Designing a minibinder against a Bacteroidota DUF4249 domain-containing protein

The site on this DUF4249 domain-containing protein posed a mixed chemical problem. Aromatic and aliphatic side chains lay among acidic ones, across strands, loops and a stretch of helix. A binder had to cover the greasy surfaces while leaving polar groups with either water or a hydrogen-bond partner.

Target sequence: MKKYLIPLLSLLFLSACEDVVEIDTPTEAPRLFVDGVIRIDAAMPSTTVSIKVGLTSSFFESTESAAGAEVIIRNESYTGTDVSDENFMVLSENFPGVYEGTKNTDFFTTGELQLTIGYDDQVYSATTSYVPAVPIDKLEQGDGSLFTGDEIEIVVAFTDAPERDDYYLFDFDFNEYLVTEDAFYQGQTFEFSYFYDDGVDSGREISISLIGVDHSLFNYMNQVIVQAGAEQGPFQTPSATVRGNIINITDPENIDGQNNFALGYFAVCQTYTKTITIE

Starting binder, 67 residues: MKRKPKDLKVKKSDFEDFKFLGPNASYYKDGDDVYILLPPNGEDSGSAALWAVTKEEFEKIYKKYKK

Predicted starting complex, target first:
């Protein structure tokens, strides 16, 4: 009789615990997600921006569009070309959750920018400033390999600016991203190889971008890139564990309301892009 | 000392010698050259960036990765 007490007790605990494991609490309200990392070319006379605003979803692994938001970018330092060239822009929702607008490029590259999003009786805000970068000097297809021998090597060259502490975000196409800091190349011309694992056939056009990022965006991207999968990348699927720069300002006196911040990031980044066709 | 990435041949047998540098960085020393490997997204990506640096340059980078 005693030889069965311990095993029997264990079976009882397992049965009871399993029943309790399926207690379903109410799902939390969807959290706002903002894809607002703006890539610009300061040499262009005007810039069209596109900001995607969505809601987190636990059911389908995709974000739902946040349609019907009010999306405004303001630059208090901006002096327009005339009275109709205001120091703010209201973005138009051209597709559900996609907010777009066009402004003189100087609006984005001078001073501090404030994003304000009104959605579902909440107000969100972020600030950023234009971050410069350096151009891509060269892209070349190499004949090197890395692990499998089937990789496609692209040699990337650029020249770091000697008087800035620059950070770079590389977009290698295919939702593959890498952040770096100037510790590798301090004021010099550097060449490095990027090896594409597979799936890049002869005749495929690849687009590689060098994106200037500040220290705060570097830290954010460094965290979200580590968590992102290869197919989705860090921009399409929000990271629930990494906080960006978008705060909730609906009620500044209510600390609990401030915990309802938005995910994602607002930034304005100089970008240089080159394409290459695989042989 | 010019780096020539297109002349770099890192074979499958060489990856066993890559040592830890940081969460998303490893390195391999080959004489006076050091190769730093930086994978892009996620730990299971097969793509990677490869930097060739001098031993002297690597000493500076290594110190930055240490606390």
């Amino acid at each position: 009789m005693k030889k069965y007490l311990i095993p029997l007790l264990s079976l009882l605990f397992l049965s009871a615990c399993e029943d309790v494991v399926e207690i379903d609490t109410p799902t939390e309200a969807p959290r706002l997600f903002v894809d607002g990392v703006i890539r610009i070319d300061a040499a262009m006379p005007s810039t069209t921006v596109s900001i995607k605003v969505g809601l987190t979803s636990s059911f389908f692994e995709s974000t739902e569009s946040a349609a019907g938001a009010e999306v405004i970018i303001r630059n208090e330092s901006y002096t327009g070309t005339d009275v109709s060239d205001e120091n703010f822009m209201v973005l138009s929702e051209n597709f559900p959750g996609v907010y777009e607008g066009t402004k003189n490029t100087d609006f984005f590259t001078t001073g501090e920018l404030q994003l304000t999003i009104g959605y579902d009786d909440q107000v969100y805000s972020a600030t950023t400033s234009y971050v410069p970068a350096v151009p891509i000097d060269k892209l070349e297809q190499g004949d090197g390999s890395l692990f499998t021998g089937d990789e496609i090597e692209i040699v990337v060259a650029f020249t770091d600016a000697p008087e800035r502490d620059d950070y770079y975000l590389f977009d290698f196409d295919f939702n593959e991203y890498l952040v770096t800091e100037d510790a590798f190349y301090q004021g010099q011309t550097f060449e490095f190889s990027y090896f594409y694992d597979d799936g890049v056939d002869s005749g495929r056009e690849i687009s590689i971008s060098l994106i200037g990022v500040d220290h705060s965006l570097f830290n954010y991207m460094n965290q979200v890139i580590v968590q992102a999968g290869a197919e989705q990348g860090p921009f399409q699927t929000p990271s629930a564990t990494v906080r960006g720069n978008i705060i909730n300002i609906t009620d500044p006196e209510n600390i609990d309301g401030q915990n309802n911040f938005a995910l994602g990031y607002f930034a304005v980044c100089q970008t240089y892009t080159k394409t290459i066709t695989i042989e | 000392m010019k780096r020539k990435p297109k002349d770099l041949k890192v074979k499958k047998s060489d990856f066993e010698d890559f040592k830890f540098l940081g969460p998303n960085a490893s390195y391999y020393k080959d004489g006076d050259d050091v190769y730093i490997l930086l994978p892009p997204n996620g730990e299971d990506s097969g793509s990677a960036a490869l930097w060739a640096v001098t031993k002297e340059e690597f000493e500076k980078i290594y110190k930055k990765y240490k606390k």

All structures and binding outcomes were computed, not measured, and reflect a model's assessment of the interface.

At the start, binder A48 and L50 paired with the target backbone at F195 and S193. Binder W51 sat in an aromatic cluster, while V10, K12, F15 and L37 met the target loop carrying L146 and F147. Each step changed the baseline, meaning the best design so far. Residues numbered above 67 belong to the target.

1. A49V greatly reduced predicted binding. The alanine, midway along the binder's pairing strand, had rested against target F192, and with valine the binder could not be placed reliably. Valine usually suits strands, but its branch may have crowded this close approach. The baseline stood.

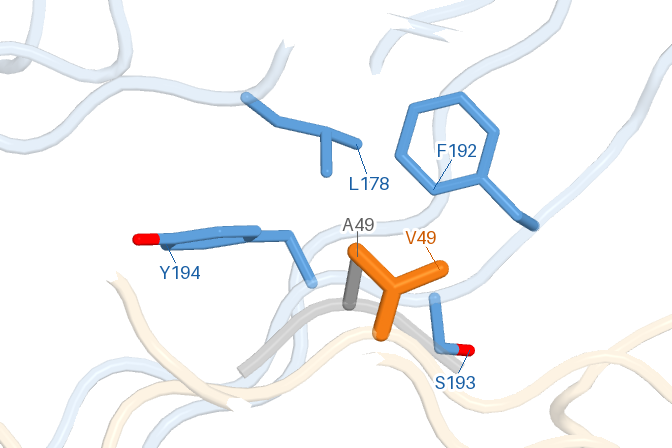
A49V beside target L178, F192, S193 and Y194, with the old side chain gray, the new one orange and target residues blue. Only one of the repeated predictions is pictured each time, with dashes for its possible hydrogen bonds; only those that persist from model to model count as bonds in the text.

2. V10R left predicted binding essentially unchanged. This loop valine had leaned on target L146, whereas arginine only grazed L146, F147 and T148. Binder N41 gained contact with target A230. The valine's hydrophobic contact seemed dispensable, but the change was not kept.

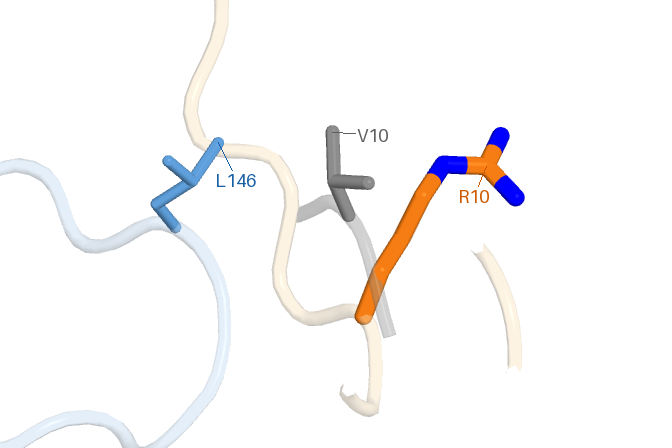
V10R near target L146, with the old binder overlaid on the new pose.

3. V10I/W51D/K64L/Y65D gave a far poorer predicted binder, with no dependable placement, and was discarded. W51 had contacted target F158, T180, F184, Y185, F190 and F192. On the binder helix, Y65 had met F184 and K64 had formed a salt bridge with E181. Putting carboxylates against aromatic rings and removing a charge pair were plausible costs, though no change was isolated.

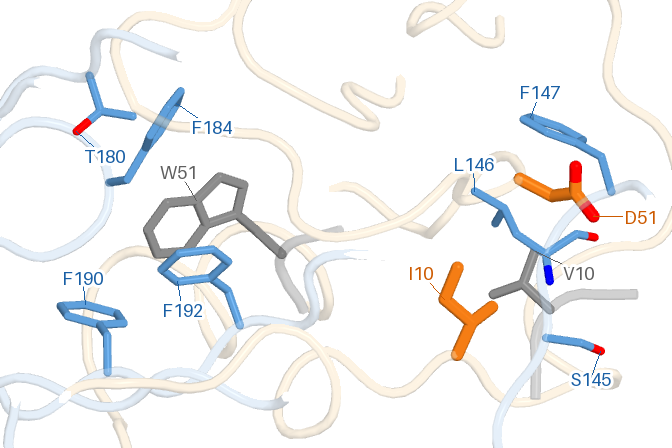
W51D and V10I, with the variant overlaid on the earlier pose, near target L146, F147, F184, F190 and F192.

4. With W51F, predicted binding was improved. The smaller ring on the pairing strand kept target F184, F190 and F192 but gave up F158, T180 and Y185. Elsewhere, binder N24 gained hydrogen bonds to target N222. Phenylalanine may have fitted the cluster more comfortably, letting the binder settle. This became the baseline.

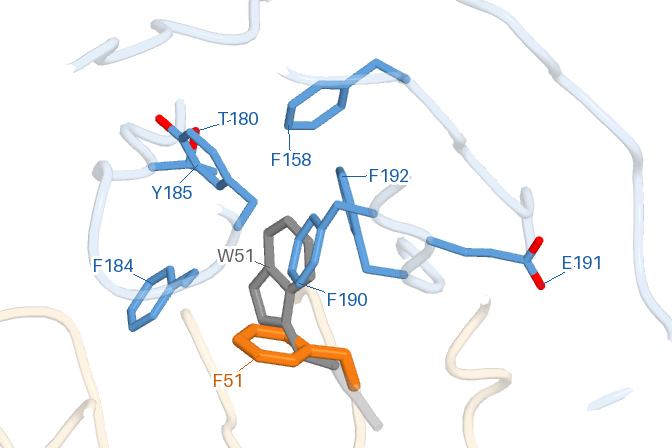
W51F among target F158, Y185, F184, F190 and F192.

5. P5V made no appreciable difference to predicted binding. Both residues lay against target S193, and binder K12 gained contact with F147. Proline's rigidity appeared unnecessary in this loop, but valine was not carried forward.

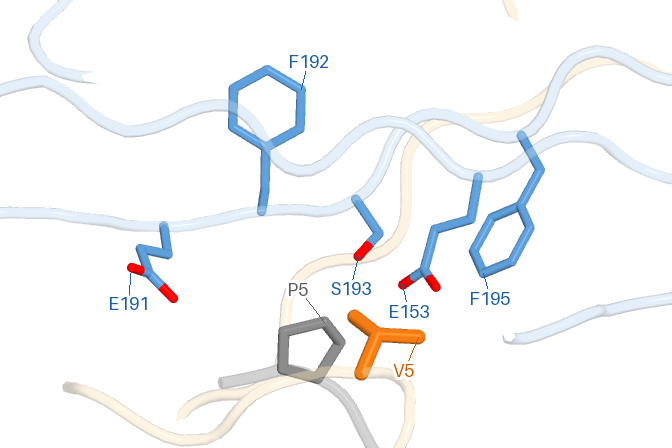
P5V near target E153, E191, F192, S193 and F195.

6. After N24H, predicted binding was about the same. The binder's second strand traded hydrogen bonds to the side chain and backbone of target N222 for a histidine contact with V226, perhaps an even exchange. N24 stayed.

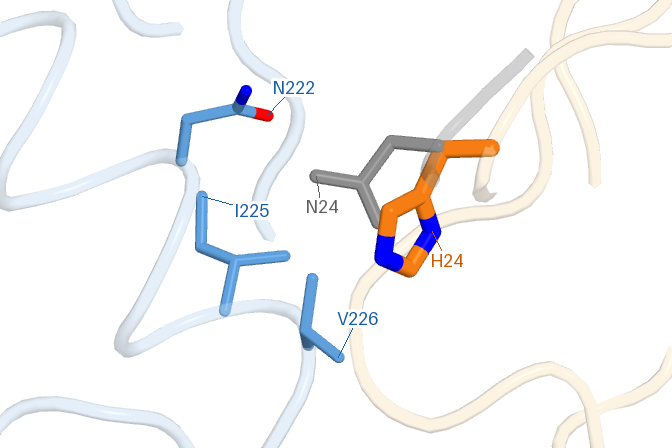
N24H beside target N222, I225 and V226.

7. K11Y left predicted binding unchanged. The loop lysine had only brushed target F147, and tyrosine did little more at L146 and F147, suggesting that its ring found little surface to cover. Binder N41 lost a backbone hydrogen bond with Y177. The change was dropped.

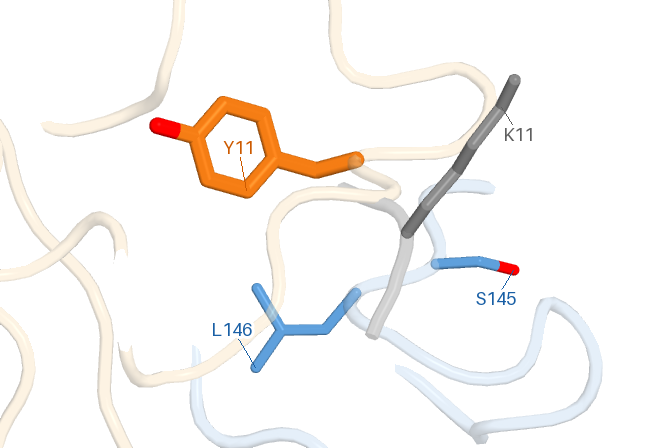
K11Y near target S145 and L146, with the old binder overlaid on the new pose.

8. P40E produced a comparable predicted binder. The loop proline had contacted target E176 and Y194. Glutamate kept E176 and hydrogen-bonded to the Y177 backbone, while binder N41 lost its bonds to N175 and Y177, and M1 reached F190. Gains and losses may have cancelled, and the baseline remained.

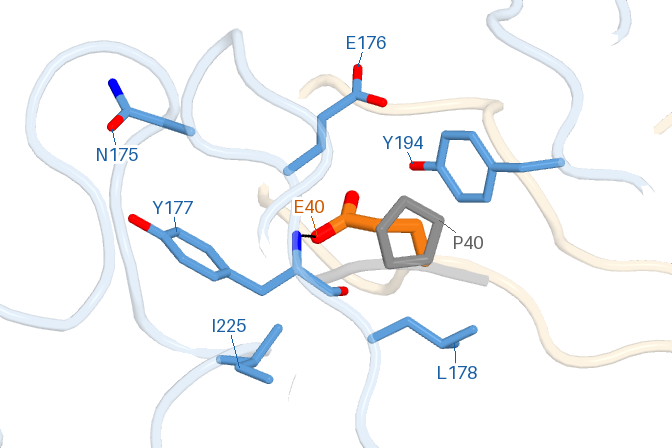
P40E near target N175, E176, Y177 and Y194.

9. For D7Q/P23K/L38M/K64R, predicted binding held level. Q7 gained a hydrogen bond to the target D143 backbone, and R64 added a salt bridge with D182. M38 preserved leucine's contacts with L178 and F184, and K23 remained peripheral. Binder N24 lost its bonds to N222. The new polar contacts brought no net benefit, possibly because water competed for them, and the set was not kept.

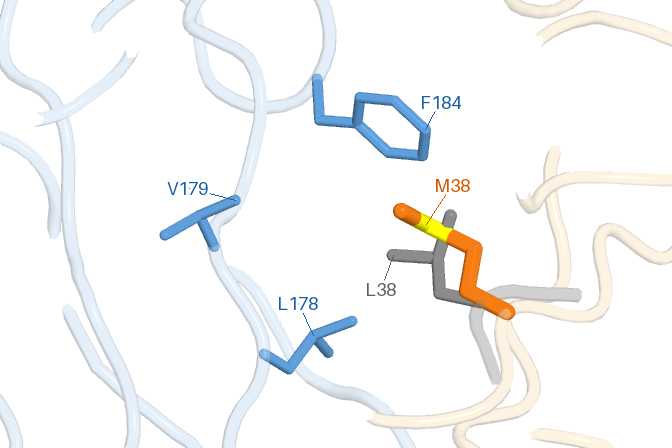
L38M beside target L178, V179 and F184.

10. L37A/N41H/E43R/L50F reduced predicted binding. Shortening L37 removed its contact with target F147, and H41 lost asparagine's hydrogen bonds to the N175 and Y177 backbone. R43 found no stable partner, while F50 kept the strand pairing and added L146. The binder also shifted. The losses at 37 and 41 were plausible causes but could not be separated, and the baseline was retained.

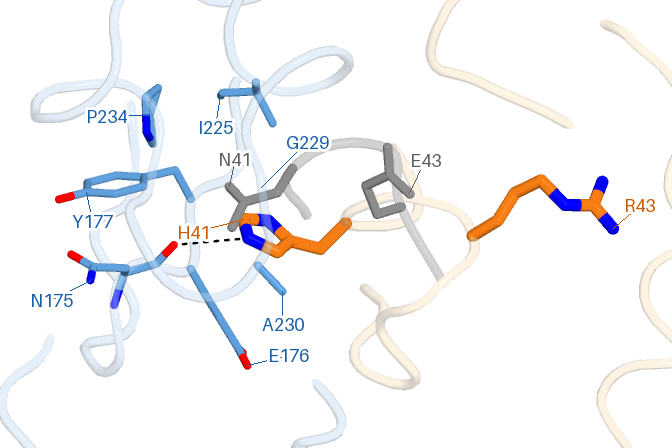
N41H and E43R near target N175, E176, Y177, G229 and A230.

11. R3N had no clear effect on predicted binding. Both side chains merely skimmed target E191, so the arginine's charge probably contributed little from this terminal loop. Binder N41 lost a backbone bond with Y177. The change was set aside.

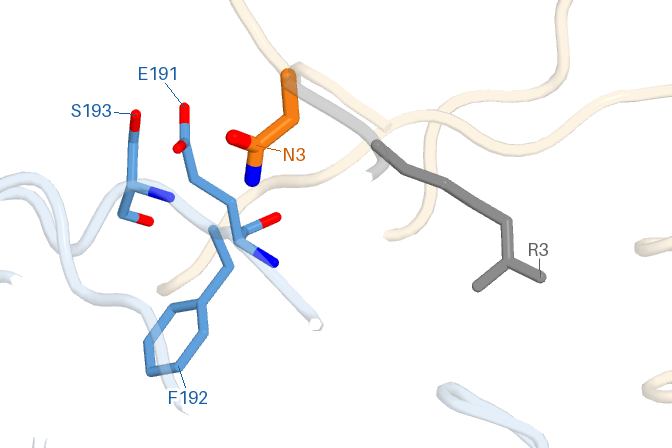
R3N near target E191, F192 and S193, with the old binder overlaid on the new pose.

12. R3H/P5V/P23Y/P39Y gave a far better predicted binder. Proline 23, on the second strand, had scarcely reached target V226. Tyrosine lay against L178, V179 and V226 and hydrogen-bonded to the V179 backbone. Position 5 moved from S193 to L146 and F147, making a backbone hydrogen bond with S145. H3 and Y39 made only glancing contacts. As the binder shifted, its F20 met target F184 and its L21 met T180, while N24 released N222 and L38 left L178. Y23 and V5 looked the likeliest contributors, each joining hydrophobic contact to a hydrogen bond. However, P5V alone had been neutral, so any benefit from it apparently depended on the other changes. All four entered the baseline.

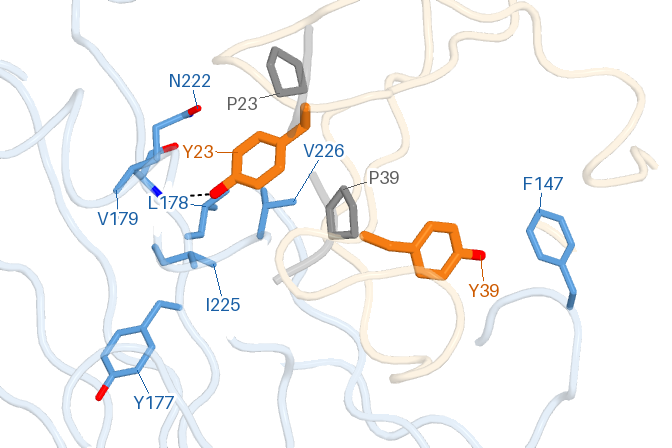
P23Y and P39Y with target F147, L178, V179, N222 and V226.

13. With K4T, predicted binding was reduced. The loop lysine had lain against target D143, whereas threonine only grazed E191. The binder moved, bringing H3 to F190 and E191 but taking F20 off F184 and L21 off T180 and E181. A long, positive side chain near the aspartate may have helped hold the earlier pose. K4 stayed.

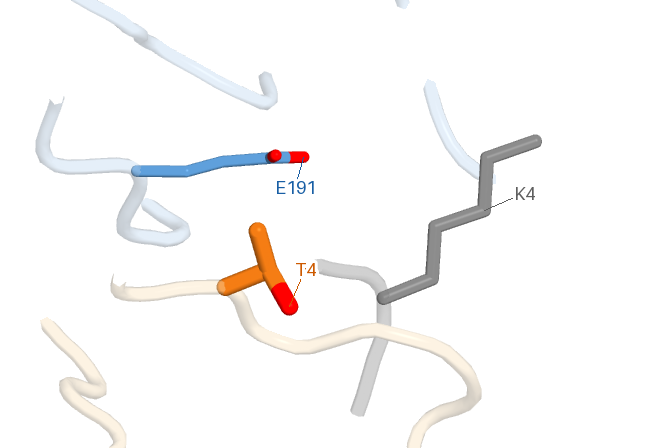
K4T near target E191, with the old binder overlaid on the new pose.

14. P40A/N41G/G46A/S47G yielded a poorer predicted binder. N41 had contacted target E176 and bonded to Y177, and S47 had bonded to E176 and D197. The glycines still made backbone hydrogen bonds, but the D197 bond disappeared. A40 exchanged L178 for Y194, A46 met E176, and binder F20 and L21 lost contacts as the pose moved. Added loop flexibility may have been costly. None of the changes was kept.

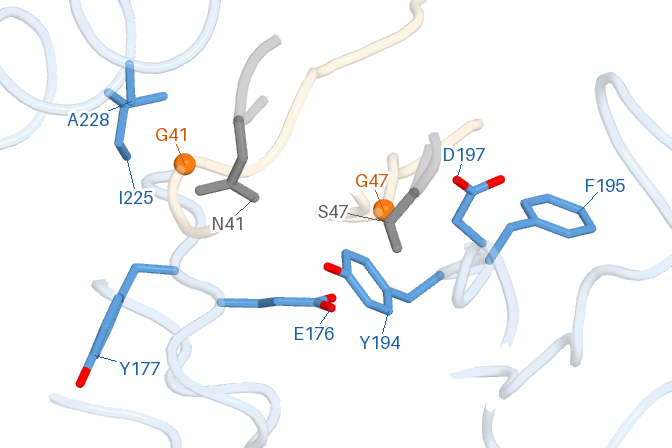
N41G and S47G near target E176, Y177, Y194 and D197.

15. A49V, tried on the current baseline, sharply reduced predicted binding. Alanine had touched the target only lightly, while valine pressed against L178, F192 and Y194. Yet the binder shifted, and its F20 and L21 lost contacts. As in step 1, the extra bulk seemed to disturb the fit of the whole interface. Alanine was retained.

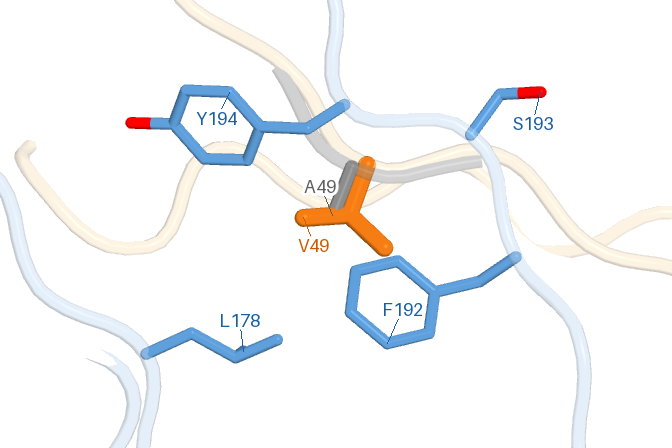
A49V beside target L178, F192, S193 and Y194.

16. S45D made the design a poorer predicted binder. The loop serine had lightly touched target D197 and A230, and aspartate held no lasting contact. The pose moved, again costing contacts at binder F20 and L21. Repulsion from D197 was a possible cause, though the contacts did not establish it. The change was rejected.

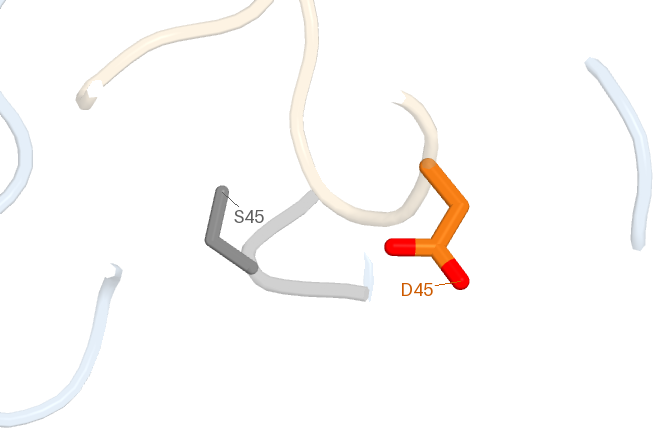
S45D, with the old binder overlaid on the new pose and no target residue close enough to draw.

The best design came from step 12 and carried R3H/P5V/P23Y/P39Y/W51F. It was a far better predicted binder than the start, with a confidently modelled interface.

Final sequence: MKHKVKDLKVKKSDFEDFKFLGYNASYYKDGDDVYILLYPNGEDSGSAALFAVTKEEFEKIYKKYKK

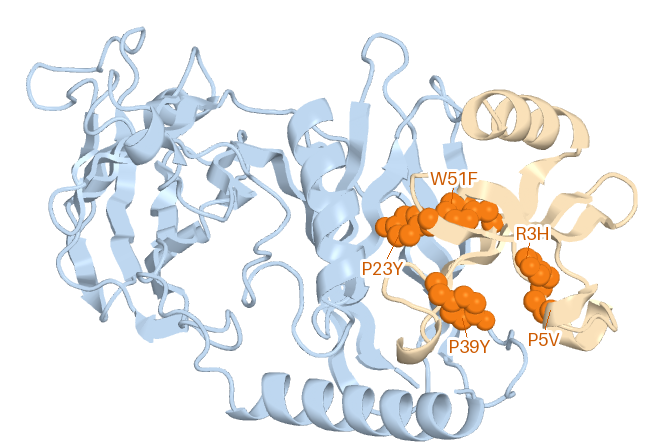
The final complex, with the target pale blue, the binder pale orange and side chains that differ from the start as orange spheres.

The predictions favored a binder strand paired through A48 and L50 with target F195 and S193, with a small alanine at 49 and phenylalanine rather than tryptophan at 51, facing F190 and F192. Around it, they favored hydrophobic cover: binder V5, F15 and L37 at the L146 and F147 loop, F20 and I61 on F184, L21 by T180, and Y23 against L178, V179 and V226. The preferred polar residues were K4 near target D143, and N41 and S47 hydrogen-bonding around E176, Y177 and D197. Most of these roles were inferred from contacts or grouped changes. The predictions argued against valine at 49, threonine at 4 and aspartate at 45 and, less certainly, against acids facing the aromatic cluster, a shortened side chain at 37 or extra glycines in the loop from 40 to 47.